The target is an HTH-like (helix-turn-helix-like) domain-containing protein from Sphingomonadales, possibly one domain of a longer chain. The site is largely helical, with a hydrophobic patch, a stretch rich in lysine and arginine, and a loop near the C-terminus.

Target: MSEIADELRNACRSAKKGDTVVTIHLFGIEHAERLKGMDLKALAARAGISETYGTELRKGVRLADYVKITERP

Starting antibody Fv: VH: QVQLQQSGPEDVKPGASVKISCKASGYSDTDSHYEWNWVKQSPGKGLEWLAHIITDRYILYNPSLKSRATLTVDKSSSTVYLELRSLTSEDSSVYYCARYSHDDDGSIIGYWGQGTTVTVSS VL: DIVMTQTPSSLPVSLGDQASISCRSSQSLLLDDDDIYLEWYLQKPGQSPKLLIYKVSNRASGVPDRFSGSGSGTDFTLKISRVEAEDLGIYYCFQSSFVPFTFGAGTKLELK

Predicted structure:
Amino acid sequence: MSEIADELRNACRSAKKGDTVVTIHLFGIEHAERLKGMDLKALAARAGISETYGTELRKGVRLADYVKITERP
Amino acid sequence: QVQLQQSGPEDVKPGASVKISCKASGYSDTDSHYEWNWVKQSPGKGLEWLAHIITDRYILYNPSLKSRATLTVDKSSSTVYLELRSLTSEDSSVYYCARYSHDDDGSIIGYWGQGTTVTVSS
Amino acid sequence: DIVMTQTPSSLPVSLGDQASISCRSSQSLLLDDDDIYLEWYLQKPGQSPKLLIYKVSNRASGVPDRFSGSGSGTDFTLKISRVEAEDLGIYYCFQSSFVPFTFGAGTKLELK
């Protein structure tokens, strides 16, 4: 919990203006295995972001089963 | 402020491929963390979601594309490309790109391209 | 796949009328206590679609407050308190909670 909360916090604090939601989606996709089964609203709160971003984090986790990685141009 | 400009109309034959571009202008590379949708509109069928793109990293495809589509992202030019292969007359449609971003207060700003008409005829 | 059913398919109105458009999903879009990813779009004749409402009830930037969205579970509604000429066109609901993301078939708002 605390290590992944620190990682989420750092990702969000590094995000540019307007990029918080997409950053959370990326985090959820990239860490889906670690996040499964967690209370994601509580995790968002521990990361210092709104609890409502737990919804966006869960969307990222859900999308992880469907995404394909882009190919290098 | 942000404008999405799509490539011009395409008249192609069945079996051919088409590559549609969608270029964002009005922002710098500071917009590198954004999401796109591609949407198809055919006569009498309304809107169909085709693909979702998360930055330059991840893509979700509608299974209806049957692996006939490839999306690529050129981050340096803020351009997304949709390639459709093995075209049939059912692919004759207007194709839209859309991009969404969020303000820091969570509000959504959405931008749509002007559409690209693809006509597949023998 | 989630089917989004819109009713009515056509809604004739006079300017100044209230209008109500329904969207029903074939299964609940509610996941735990999450916000629901349900959007409304307007496509005016000859134009690209434009986002009106996101997450059921939130107006997108620049959208007039005569537009309001509501609903939960499977039943969602877009209301226009006083229809203006610029509101005419085809309204679509769209869900992005579950892959594949799906649109409703549209509701044409048109003058009587």

Antibody residues are marked HC (heavy chain) or LC (light chain), and unmarked residues belong to the target. Numbering is sequential along each chain. Every structure here is a prediction, and every binding outcome is computed from those structures rather than measured. Each variant is compared with its parent, the best design so far.

## Variant 1

HC D56L/H102F with LC D33W/D34Q makes predicted binding much weaker. HC residue 56 keeps its backbone hydrogen bond to Thr70, and HC residue 102 still rests on Val21. In CDR-L1, LC Trp33 lies against Arg58, giving up the backbone hydrogen bond to Lys41. Removing acids near these basic residues may contribute, though no substitution is tested alone.

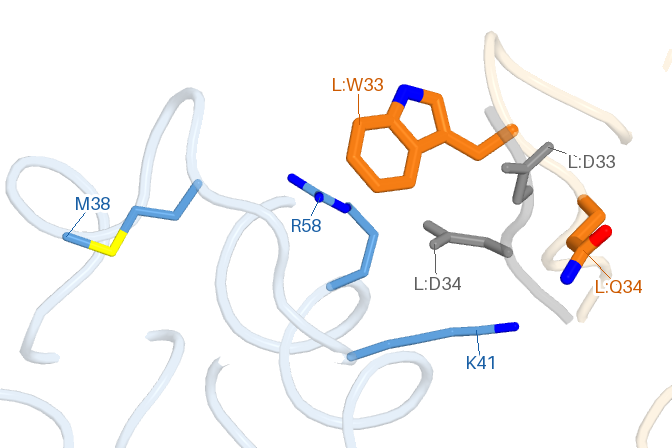
LC D33W/D34Q near Lys41 and Arg58, with the old binder laid onto the new pose, old side chains gray, new ones orange and target residues blue. Here and below, any dashes link polar atoms that lie close in one sampled model; the text follows the consensus of the predictions, so the two can differ.

## Variant 2

With HC E35R/Y58F and LC L31I/F98L, computed binding goes down sharply. HC Phe58 preserves the tyrosine's packing on Leu26, Ile29, Glu30, Val67 and Ile69, but lacks the hydroxyl that bonds to Glu30. HC Arg35 loses the glutamate's hydrogen bond to His25, and HC Arg57 loses its salt bridge to Glu30. LC Ile31 gains packing on Arg62 as LC Leu98 gives it up. The lost polar contacts are a plausible cause.

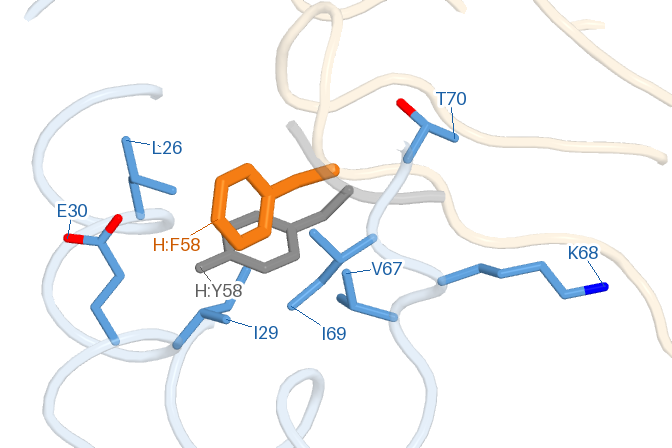
HC Y58F among Leu26, Ile29, Glu30, Val67 and Ile69.

## Variant 3

HC D29S/L60P/D104N with LC L31Y is predicted to be strongly deleterious. No reliable pose emerges, so only the parent's contacts can guide us. There, HC Leu60 in CDR-H2 packs against Leu63, Tyr66 and Val67, and HC Asp104 hydrogen bonds to the Gly18 backbone. Proline could both shorten the hydrophobic reach and distort the backbone.

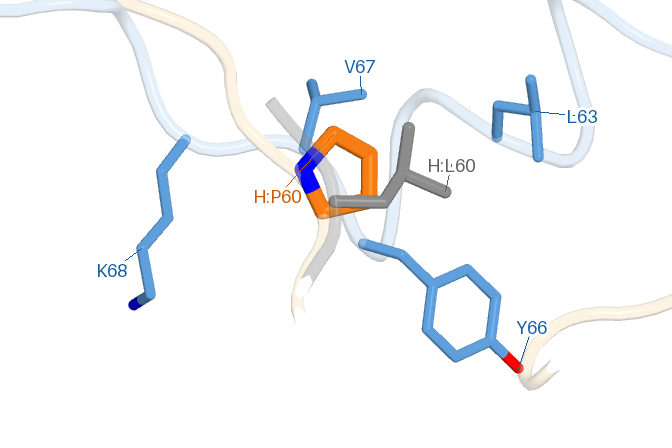
HC L60P laid onto the parent's pose beside Leu63, Tyr66 and Val67.

## Variant 4

Pairing HC L60P with LC Y37R also leaves predicted binding far weaker. The model cannot place this antibody with confidence. In the parent, LC Tyr37 packs on Thr55, Glu56 and Lys59 and hydrogen bonds to Glu56 and the Thr55 backbone. Arginine would bring positive charge beside Lys59, but its effect cannot be separated from the proline's.

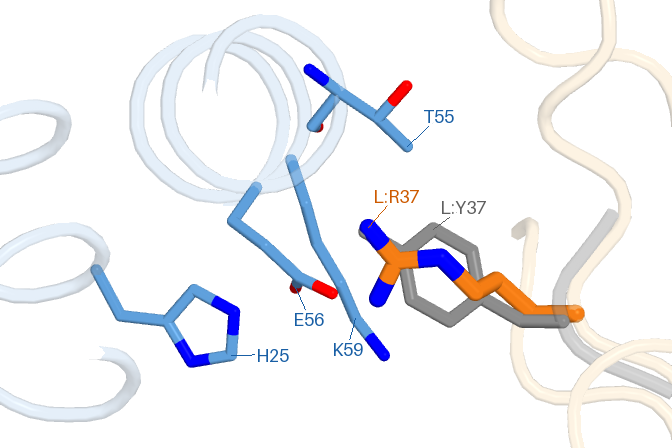
LC Y37R laid onto the parent's pose near Thr55, Glu56 and Lys59.

## Variant 5

LC Y37E/S97Q is predicted to be roughly neutral. LC Glu37 trades the tyrosine's hydrogen bonds for a salt bridge to Lys59, while sitting close to the like charge of Glu56. LC Gln97 retains the backbone hydrogen bond to Arg62, and LC Ser96 loses its side-chain bond to Lys59. Gains and losses seem to cancel, and the parent stays.

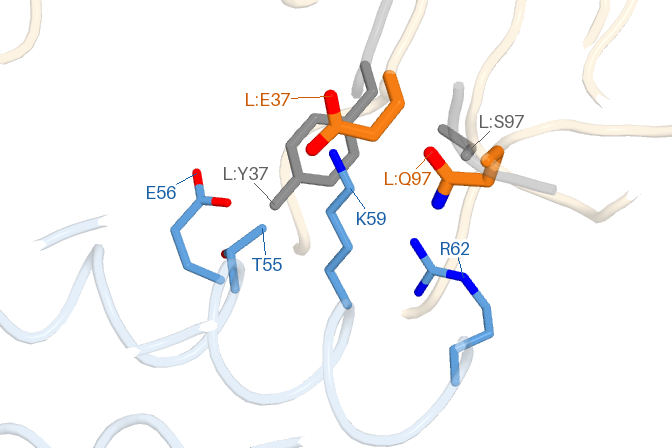
LC Y37E/S97Q with Thr55, Glu56, Lys59 and Arg62.

## Variant 6

Computed binding falls steeply for LC D33A/F101L. The backbone hydrogen bond from LC residue 33 to Lys41 disappears, as does the packing of LC Phe101, in CDR-L3, on Leu63. Neither replacement makes steady contact. Leucine is hydrophobic too, but is apparently too short here.

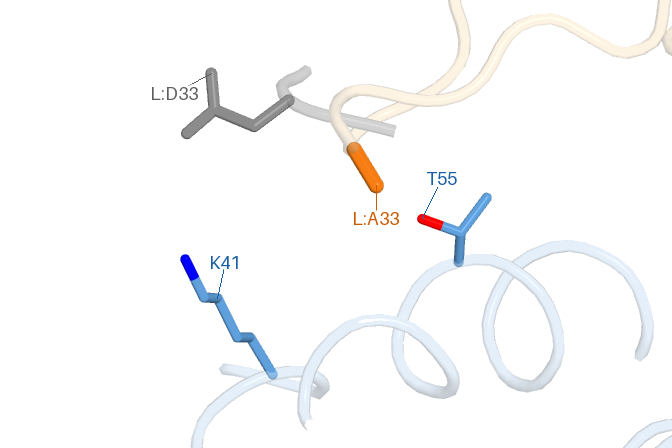
LC D33A near Lys41 and Thr55.

## Variant 7

HC L60H with LC D32S gives much weaker predicted binding. The pose is uncertain. Histidine puts a polar ring where leucine meets the hydrophobic patch, and serine cannot reproduce the salt bridge from LC Asp32 to Arg58. Either change could be responsible.

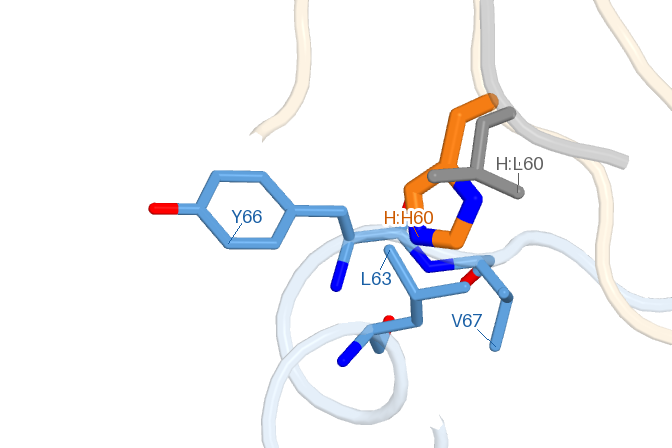
HC L60H laid onto the parent's pose beside Leu63, Tyr66 and Val67.

## Variant 8

HC I54A/D104S is predicted to be highly deleterious. No dependable complex is modelled. Alanine would probably leave a gap where HC Ile54 covers Leu26, and serine may not sustain the bond from HC Asp104, in CDR-H3, to the Gly18 backbone.

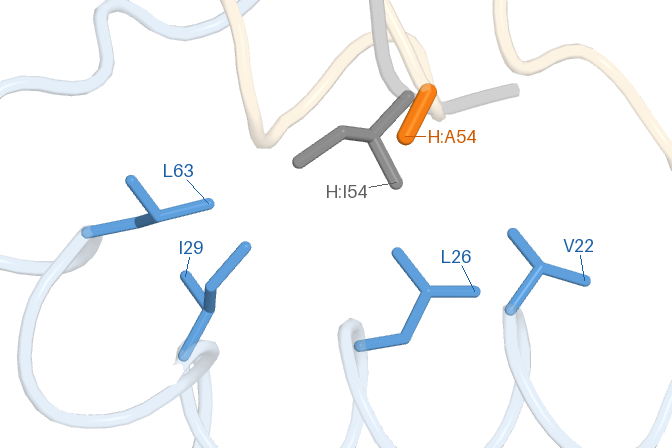
HC I54A laid onto the parent's pose near Val22, Leu26 and Ile29.

## Variant 9

For HC D29N with LC Y37N, computed binding goes far down. Again the pose is unresolved. HC Asp29 only grazes Lys16 in the parent, so suspicion falls mainly on LC Asn37. It offers neither tyrosine's broad packing nor glutamate's charge pairing with Lys59.

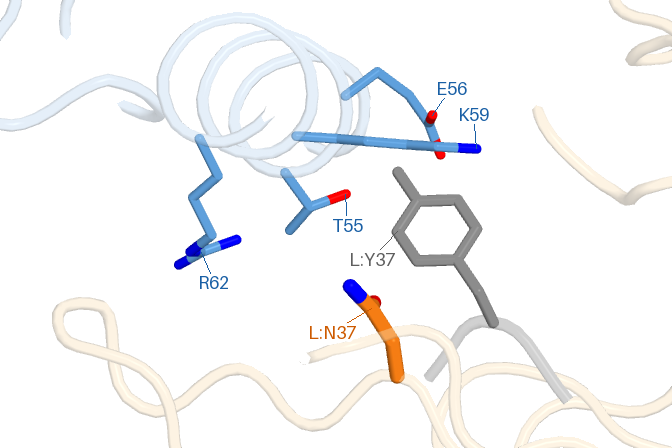
LC Y37N with Thr55, Glu56, Lys59 and Arg62.

## Variant 10

HC G106I with LC L31E makes predicted binding stronger. LC Leu31 only brushes Arg62, whereas LC Glu31 forms a salt bridge with it and packs on Arg58. Nearby, LC Asp32 adds packing on Arg58 and LC Asp33 gains a salt bridge to Lys41. HC residue 106 has no steady contact before or after, so the better charge match is the likelier explanation. Both substitutions pass into the new parent.

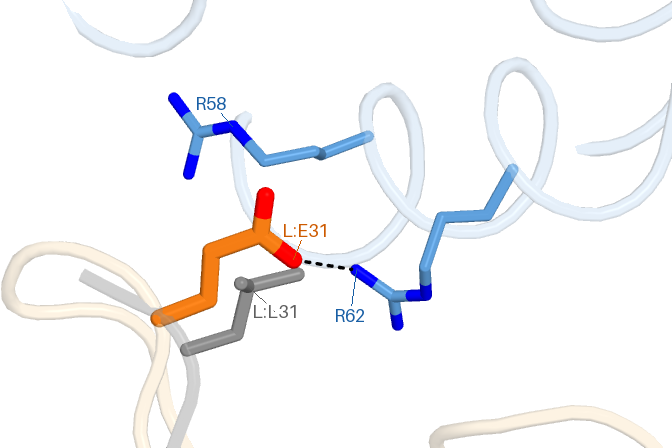
LC L31E beside Arg58 and Arg62.

## Variant 11

LC D35M/Y37R brings a large drop in computed binding. There is no trustworthy pose to inspect. Both original residues pack on Thr55 and hydrogen bond with it. Losing an acid and adding an arginine also makes CDR-L1 less negative, which probably suits this basic surface poorly.

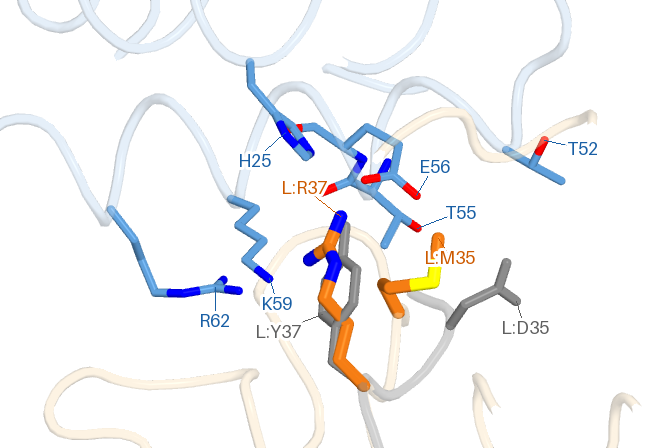
LC D35M/Y37R laid onto the parent's pose near Thr55, Glu56 and Lys59.

## Variant 12

Predicted binding is far weaker with HC E35D/R57L/S107N and LC F101S. HC Asp35 keeps the charge but, being shorter, no longer bonds to His25. HC Leu57 holds on to Leu26 and the Thr70 backbone but cannot pair with Glu30. LC Ser101 leaves Leu63, and HC Asn107 adds only glancing contacts. These losses probably accumulate.

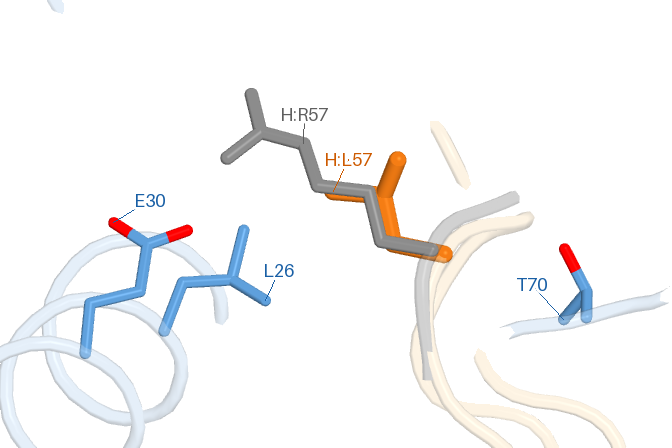
HC R57L with Leu26, Glu30 and Thr70.

## Variant 13

HC T55Q/R57N is predicted to be deleterious. HC Asn57 gives up Leu26 and the Glu30 salt bridge for more contact with Thr70, while HC Gln55 takes over packing on Leu26. HC Asp56 and HC Val59's forerunner, HC Ile59, both lose their hold on Thr70. The new contacts apparently fail to repay these losses.

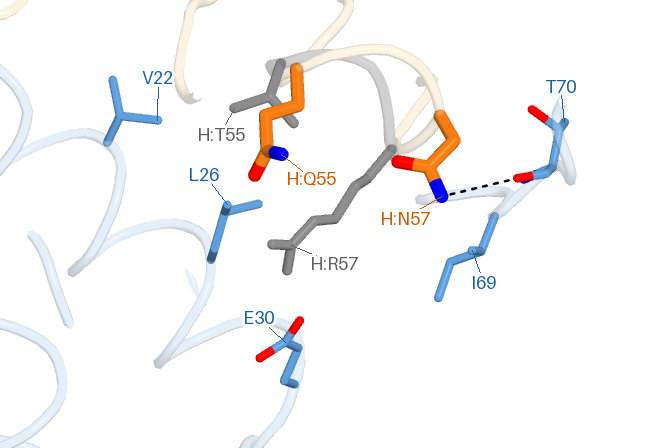
HC T55Q/R57N near Leu26, Glu30 and Thr70.

## Variant 14

With HC E35H/Y58E, computed binding declines severely. The complex cannot be modelled confidently. HC Glu58 would replace an aromatic ring on the hydrophobic patch with a charge next to Glu30, and HC His35 removes the acidic partner of His25. Whether an added acid helps appears to depend on its surroundings.

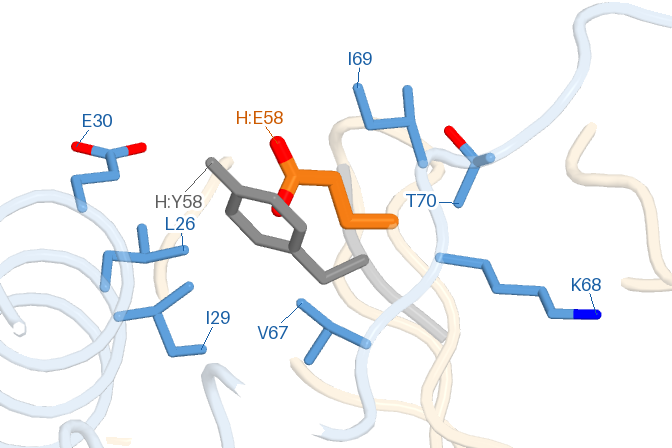
HC Y58E laid onto the parent's pose among Leu26, Ile29, Glu30 and Val67.

## Variant 15

LC D32E/D33F/D35A/F101I weakens predicted binding greatly. The pose shifts. LC Glu32 loses the Arg58 salt bridge despite keeping its charge, LC Phe33 abandons Lys41, and LC Ala35 scarcely reaches Thr55. Both LC Ile101 and HC Leu60 lose contact with Leu63. Geometry seems to matter alongside charge, although the shift blurs individual effects.

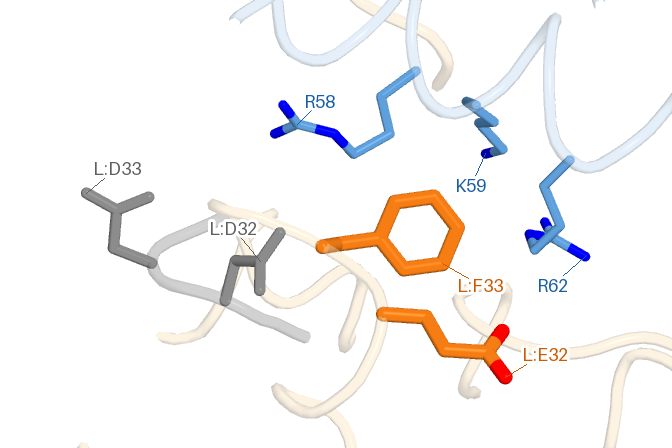
LC D32E/D33F near Arg58, Lys59 and Arg62, with the old binder laid onto the new pose.

## Variant 16

HC T55D/I59V/D105G with LC S96D is predicted to be beneficial. LC Asp96 turns the serine's side-chain hydrogen bond to Lys59 into a salt bridge. HC Val59 keeps the backbone pairing with Lys68 and adds packing on it. HC Asp55 remains marginal, and HC Gly105 gives up hydrogen bonds to Tyr53. Elsewhere, HC Asp29 and HC Asp31 gain salt bridges to Lys16. Improved charge pairing may explain the gain, but no substitution is isolated, and all are carried forward.

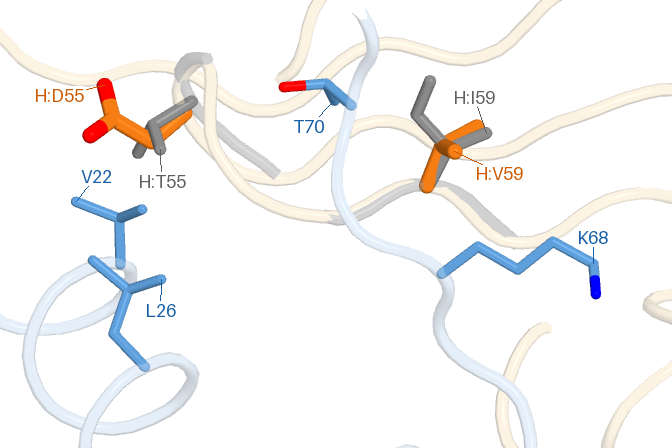
HC T55D/I59V with Val22, Leu26, Lys68 and Thr70.

## What the target wants

The best design is variant 16, carrying HC T55D/I59V/D105G/G106I and LC L31E/S96D. Its modelled interface is confident, and its predicted binding is stronger than that of the starting antibody.

Final sequence: VH: QVQLQQSGPEDVKPGASVKISCKASGYSDTDSHYEWNWVKQSPGKGLEWLAHIIDDRYVLYNPSLKSRATLTVDKSSSTVYLELRSLTSEDSSVYYCARYSHDDGISIIGYWGQGTTVTVSS VL: DIVMTQTPSSLPVSLGDQASISCRSSQSLLEDDDDIYLEWYLQKPGQSPKLLIYKVSNRASGVPDRFSGSGSGTDFTLKISRVEAEDLGIYYCFQDSFVPFTFGAGTKLELK

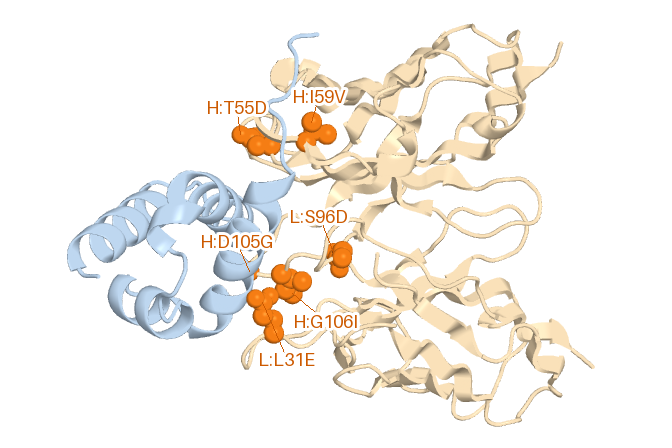
The final complex, with the target pale blue, the binder pale orange and side chains that differ from the start as orange spheres.

Because substitutions come in groups, preferences at single positions are inferences. The predictions favor an acidic light-chain surface facing Lys41, Arg58, Lys59 and Arg62, supplied by LC Glu31, LC Asp32, LC Asp33, LC Asp34 and LC Asp96. LC Tyr37 fits against Thr55, Glu56 and Lys59, and glutamate appears tolerable there.

On the hydrophobic patch, the predictions favor substantial nonpolar side chains: HC Ile54 on Leu26, HC Tyr58 across Leu26, Ile29 and Val67, HC Leu60 on Leu63, Tyr66 and Val67, and LC Phe101 on Leu63. Around it, they favor HC Glu35 reaching His25, HC Arg57 and the HC Tyr58 hydroxyl meeting Glu30, and CDR-H2 backbone pairing with Lys68 and Thr70.

They disfavor designs that shrink these packing residues, put proline or histidine at HC 60, put arginine or asparagine at LC 37, strip acids from CDR-L1, or leave His25 and Glu30 without their partners.